User: The target is a bacterial DUF3791 domain-containing protein.

Target sequence: MNKETFSFVIYMIHACANKWGKLPSEVYHLLSKADCIDKFLVLHFDVLHTQSTSYIVDDIKEYLEVRGVNL

Starting minibinder: SEEEIEEEAEELLAGLSKKLRKAIKEVVKVIRKLAKNYGVGPEEVYPLMKNVFSKEEKKEIEKAIDELLEEAEKEGVDPKIIFYIVVLLINLQ

The two are predicted to dock like this:
Amino acid sequence: MNKETFSFVIYMIHACANKWGKLPSEVYHLLSKADCIDKFLVLHFDVLHTQSTSYIVDDIKEYLEVRGVNL
Amino acid sequence: SEEEIEEEAEELLAGLSKKLRKAIKEVVKVIRKLAKNYGVGPEEVYPLMKNVFSKEEKKEIEKAIDELLEEAEKEGVDPKIIFYIVVLLINLQ
């Protein structure tokens, strides 16, 4: 975890919230259920941050669904 | 409600050291300041850091975040709790 990844995670939580029609706090809890912050957003930051916001949000949704976390 | 969010944030902050609380509040303050200067919401700071901020603005926010994460590591505090507190605080305006 570093300074650039920190801001990216905050941004992506809000991007998911906007697209999914949920509160940012609700999104945080959904991501936490599957350890998405550490095992996806942080781990793959170098690849993910080069993609569009919408593409990353869809990737996060897929990550959660594969792990049994449904929106 | 905004009141419920504020109460939850204060409960979580009360469980942290004064030093860590100060570091969290400094990050939120810098985020709000830089976002306000650009007329955007505080959640939009990442794309500004990536594409828009001057070297000095980027250094300011990065220093605050680095100091927060360093202090959290020293105290053995999980960064995910810190993310949650920051999410709550930046939504309070």
């Amino acid at each position: 975890m570093n300074k650039e990844t920190f801001s990216f995670v905050i941004y992506m939580i809000h991007a998911c919230a906007n697209k999914w029609g949920k509160l940012p706090s609700e999104v945080y809890h959904l991501l936490s259920k599957a350890d998405c912050i550490d095992k996806f957003l942080v781990l793959h930051f170098d690849v993910l941050h080069t993609q569009s916001t919408s593409y990353i949000v869809d990737d996060i949704k897929e990550y959660l669904e594969v792990r049994g976390v449904n929106l | 409600s905004e009141e419920e969010i504020e109460e939850e944030a204060e409960e979580l902050l009360a469980g942290l050291s004064k030093k860590l609380r100060k570091a969290i509040k400094e990050v939120v303050k810098v985020i709000r300041k830089l976002a306000k200067n650009y007329g955007v919401g505080p959640e939009e700071v990442y794309p500004l850091m990536k594409n828009v901020f001057s070297k000095e603005e980027k250094k300011e926010i990065e220093k605050a975040i680095d100091e927060l994460l360093e202090e959290a590591e020293k105290e053995g505090v999980d960064p995910k709790i810190i993310f949650y507190i920051v999410v709550l605080l930046i939504n309070l305006q």

Expert: All structures and binding changes here are computed predictions, not measurements.

User: Binder N91, in helix 5, hydrogen-bonds to target H14. How does N91I affect binding?

Expert: Unfavourably: predicted binding suffers. I91 trades the hydrogen bond for contact with target P24, and other binder residues lose contact with target F6 and I37. Its stiff, branched side chain may fit poorly here. The starting sequence remains the working design.

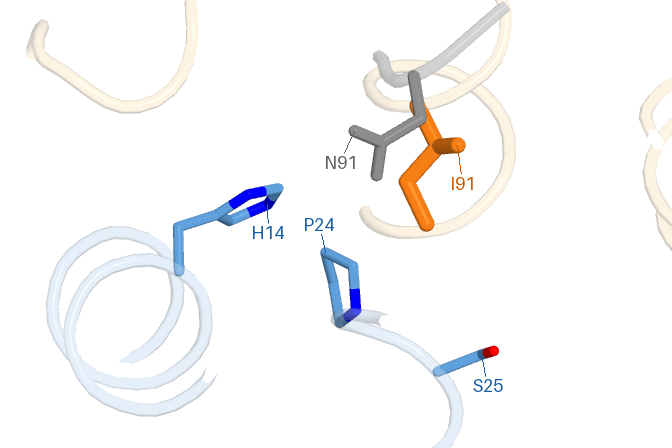
N91I near target H14, P24 and S25, with the old side chain gray, the new one orange and target residues blue. The close-ups each come from a single predicted structure, whose polar contacts are dashed; the text follows the consensus of the predictions, so the two can differ.

User: Binder L88 only grazes target S25. Is L88K better, worse or equivalent?

Expert: A worse binder, by prediction, so L88 stays. Lysine also just grazes S25, and the contacts don't explain the drop.

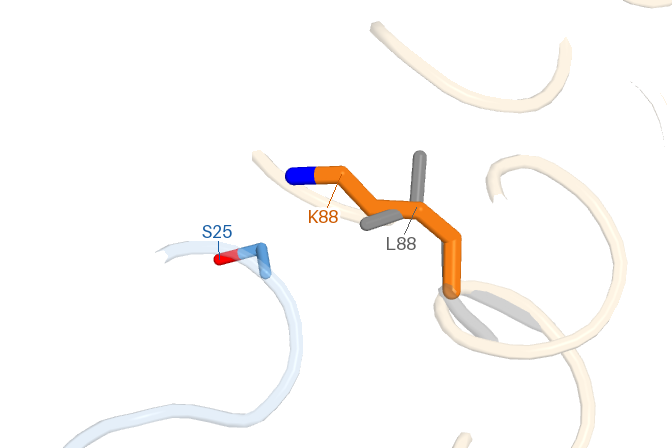
L88K beside target S25.

User: Binder V86 rests against target F6 and I10. Is V86I likely to be stickier?

Expert: No, predicted binding is about unchanged. Isoleucine meets the same two residues, suggesting that this hydrophobic patch accepts an extra carbon without rewarding it. V86 stays.

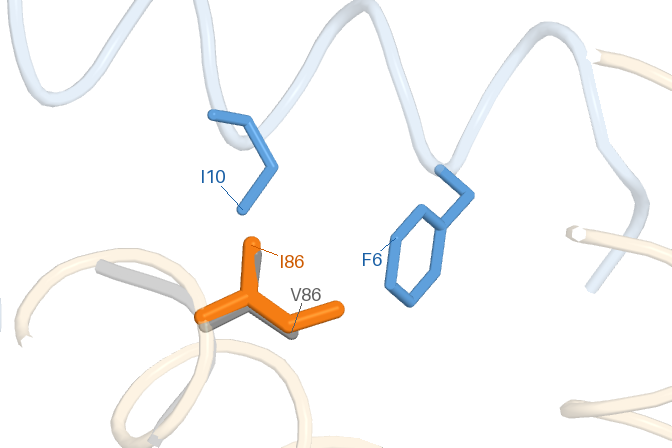
V86I with target F6 and I10.

User: Back at binder L88, on the fringe of target S25, should L88N go into affinity maturation?

Expert: No, it seems to undermine modelled binding. N88 still hardly reaches S25. Binder I5 and V87 gain contacts with target S25 and I10, respectively, but binder Y84 loses its hydrogen bond to target H29. With both polar replacements faring worse, leucine may be helping to hold helix 5 in place.

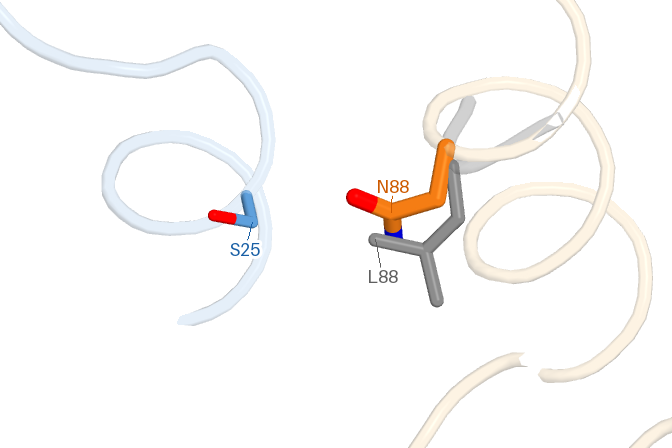
L88N beside target S25.

User: Binder Y46, in helix 3, lies against target S7, F8, Y11 and F45. Can I order Y46K without worrying about losing binding?

Expert: No, predicted binding drops sharply. Lysine keeps S7, F8 and Y11 but misses F45. Binder K50 also loses its hydrogen bond to the target H49 backbone, and binder V86 leaves target F6. This aromatic patch probably suits a broad ring much better than a thin, charged chain, so Y46 stays.

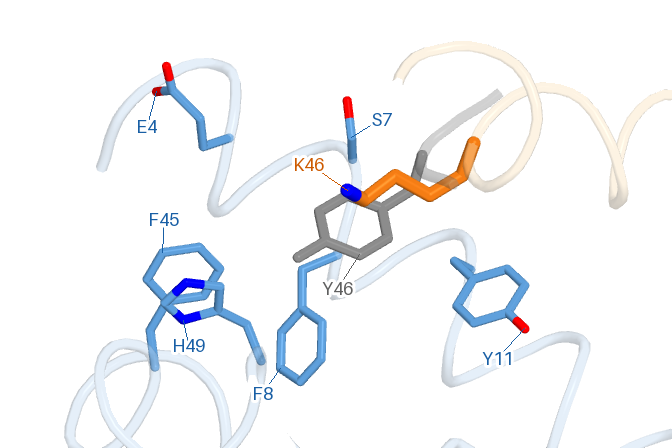
Y46K among target E4, S7, F8, Y11, F45 and H49.

User: Binder E62, in helix 4, touches target K3. What is the effect of E62W?

Expert: Unfavourable: computed binding suffers, and the mutant is set aside. Tryptophan still touches K3, but binder L69 loses target M1 and binder V86 loses target F6. The bulky ring may disturb the packing nearby.

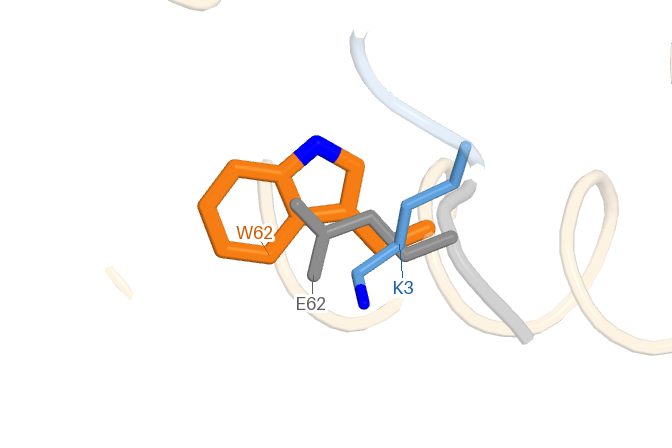
E62W beside target K3.

User: Binder L69, also in helix 4, contacts target M1, N2 and F6. Is L69Y better, worse or equivalent?

Expert: A better binder in the prediction, and this mutant becomes the working design. Y69 keeps M1 and F6 but not N2. Binder V27 gains target F6, while binder I65 loses target K3 and binder I82 loses F6. The ring may suit the target's N-terminal region in this particular pose, though the contact changes are mixed.

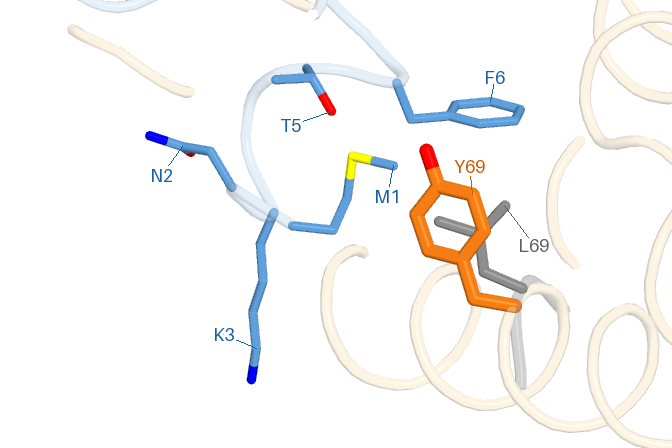
L69Y with target M1, N2, K3, T5 and F6.

User: Would V86A, at the binder's contact with target F6 and I10, make it stickier?

Expert: No, it is predicted to be less sticky, so valine stays. Alanine keeps F6 but loses I10. Binder I90 picks up I10 and binder I65 regains target K3, while binder K80 and V87 lose packing against target D38 and P24, respectively. Since isoleucine is tolerated, the site seems to need at least valine's bulk.

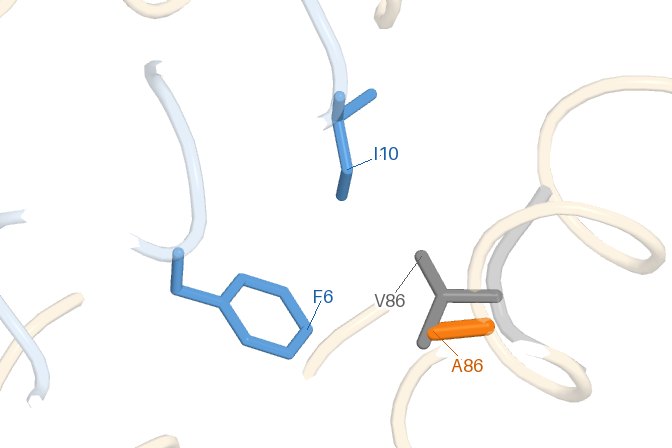
V86A with target F6 and I10.

User: Binder F83, in helix 5, sits against target F6, V9, I10 and I37. Should F83I go into affinity maturation?

Expert: Yes, it seems to boost predicted binding, and it joins Y69 in the working design. I83 keeps F6, V9 and I10 and exchanges I37 for target Y28. The binder also settles differently: its Y46 leaves target S7 for I10 and H14, its P47 replaces its E43 against H14, and its V27 leaves F6. A smaller hydrophobic side chain may let helix 5 seat better.

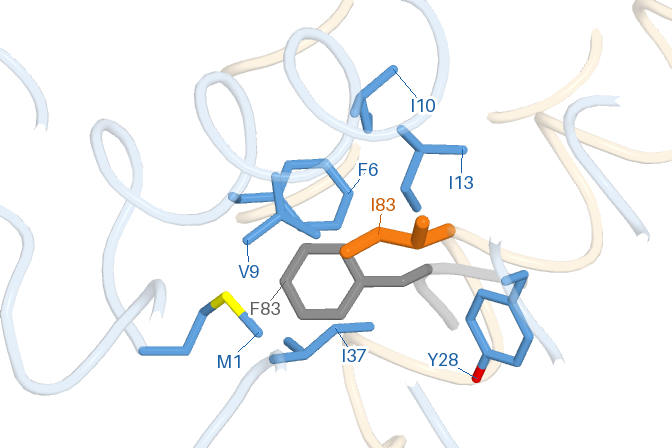
F83I among target M1, F6, V9, I10, I13, Y28 and I37.

User: Binder I24, in helix 2, makes no consistent contact with the target. Can I order I24V without losing binding?

Expert: Yes, binding is expected to hold steady. Valine makes no lasting contact either, which probably explains the tolerance. The working design keeps I24.

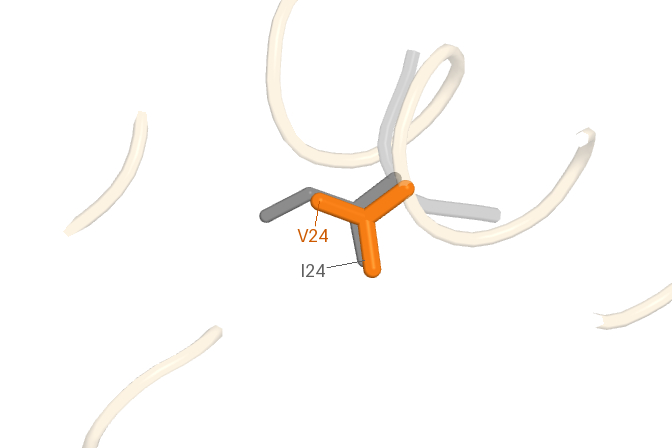
I24V, with no target residue near enough to draw.

User: Binder Y69 now touches target M1, N2, K3 and F6 and hydrogen-bonds to the M1 backbone. How does the reverse swap, Y69L, affect binding?

Expert: Very favourably: predicted binding improves greatly, making this the working design. Leucine keeps M1, N2 and F6 without the hydrogen bond. Helix 3 recovers earlier contacts, with binder E43 on target H14 and binder Y46 on target S7 and F8, while the contacts Y46 and P47 gained with F83I disappear. The preferred residue at binder position 69 thus appears to depend on position 83: tyrosine alongside F83, leucine alongside I83.

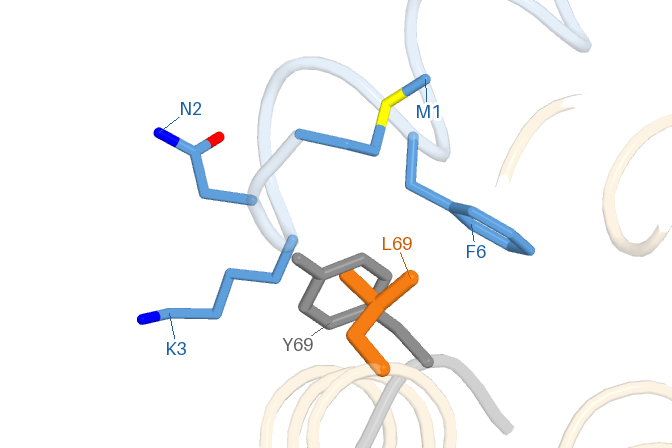
Y69L with target M1, N2, K3 and F6.

User: Binder N91 still hydrogen-bonds to target H14. Is N91M better, worse or equivalent?

Expert: Equivalent, as modelled, so N91 stays. Methionine gives up that bond and lies against target L23, P24 and S25. Its flexible reach may compensate in a way isoleucine's does not, although the two swaps are made in different backgrounds.

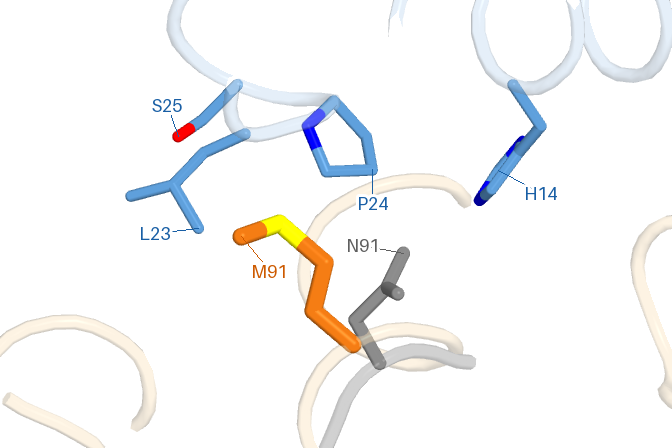
N91M with target H14, L23, P24 and S25.

User: Binder D66 touches target K3 and forms a salt bridge with it. Is D66L likely to be stickier?

Expert: No, computed binding is about the same, and D66 stays. Leucine has no stable target contact, and binder I83 loses target Y28. The salt bridge seems to add little, as is common for charge pairs exposed to water.

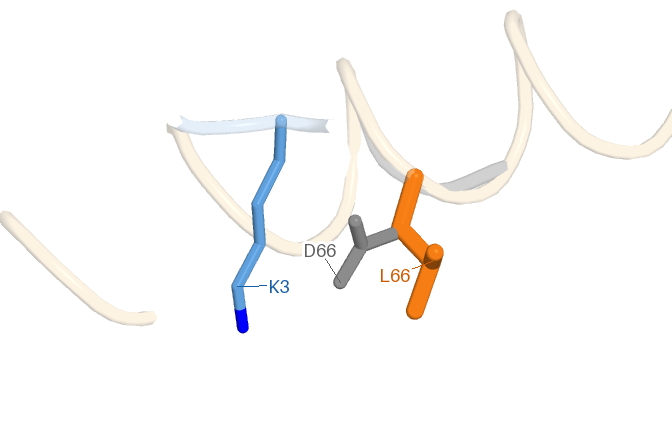
D66L beside target K3.

User: Binder I82 leans on target F6. Should I82L go into affinity maturation?

Expert: It is optional, as predicted binding seems unaffected. Leucine only brushes F6, and binder I83 loses target Y28, but binder V86 gains F6, perhaps making up the difference. I82 is retained.

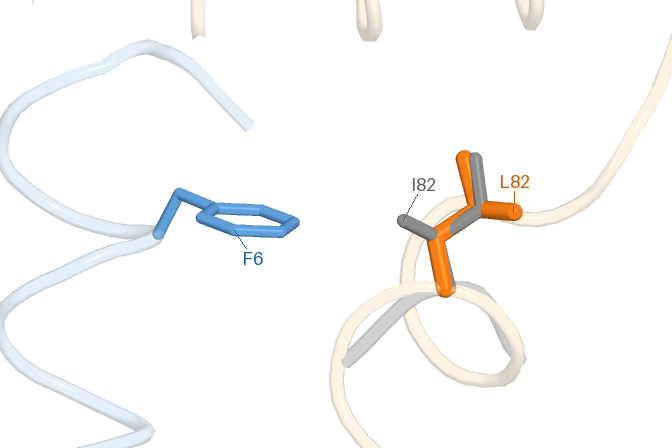
I82L beside target F6.

User: Binder K80 contacts target I37, forms a salt bridge with target D38 and makes a backbone hydrogen bond to target Y28. Can I order K80H without losing binding?

Expert: Yes, modelled binding holds steady, though the swap is not carried forward. Histidine keeps the Y28 bond and the I37 contact, and hydrogen-bonds to D38, which may stand in for the salt bridge. Target F6 gains binder V86 and loses binder L68.

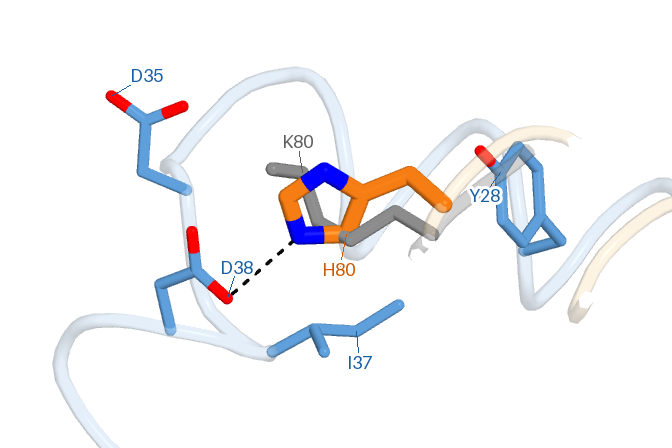
K80H with target Y28, D35, I37 and D38.

User: Binder E62 touches target K3 and sits near the like charge of target E4. What is the effect of E62R?

Expert: Neutral: predicted binding is essentially unaltered, so E62 stays. Arginine keeps K3 and removes the pairing of negative charges, while binder N91 loses its bond to target H14. Tolerance of a reversed charge suggests that tryptophan's problem here is its shape.

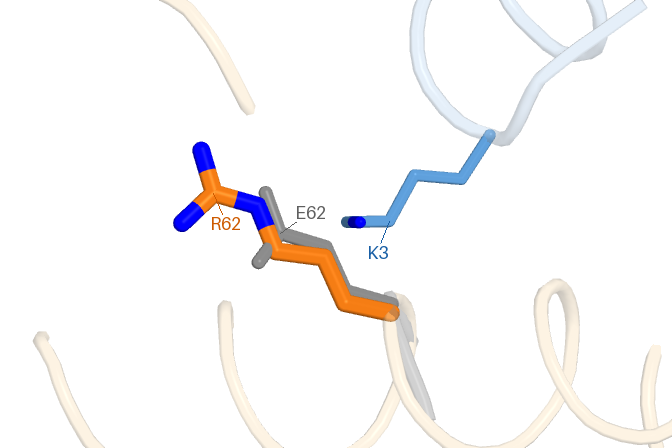
E62R beside target K3.

User: Which design comes out best, and what does this target want from a binder?

Expert: The best design is: SEEEIEEEAEELLAGLSKKLRKAIKEVVKVIRKLAKNYGVGPEEVYPLMKNVFSKEEKKEIEKAIDELLEEAEKEGVDPKIIIYIVVLLINLQ

Its predicted binding is far better than the start's, and its interface is modelled with confidence. Because position 69 returns to leucine, F83I is the only net swap.

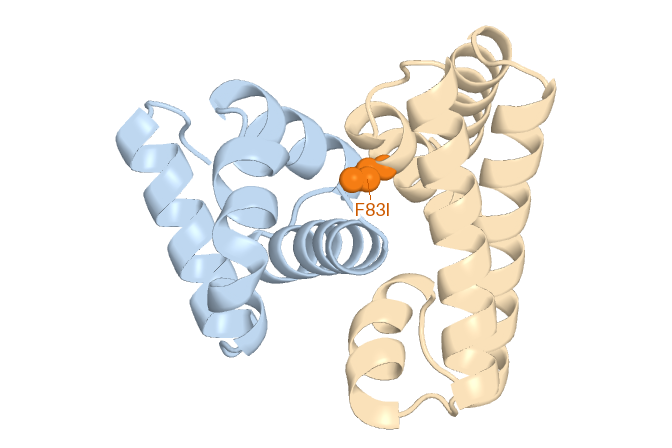
The whole final complex, with the target pale blue, the binder pale orange and the changed side chain, I83, as orange spheres.

The predictions favor a hydrophobic face over target M1, F6, V9 and I10. On the binder, that means isoleucine rather than phenylalanine at 83, paired with leucine at 69, and valine or isoleucine at 86. They also favor the ring of binder Y46 against target F8 and Y11, and leucine at 88 despite its scant contact. Binder Y84 and V87 extend the interface toward target Y28 and H14, but no mutant tests them.

The binder's polar contacts appear more forgiving: arginine at 62, leucine at 66, histidine at 80 and methionine at 91 are each tolerated, without predicted gain. The predictions disfavor lysine at 46 most strongly, and also lysine or asparagine at 88, alanine at 86, tryptophan at 62, isoleucine at 91, and tyrosine at 69 once I83 is present.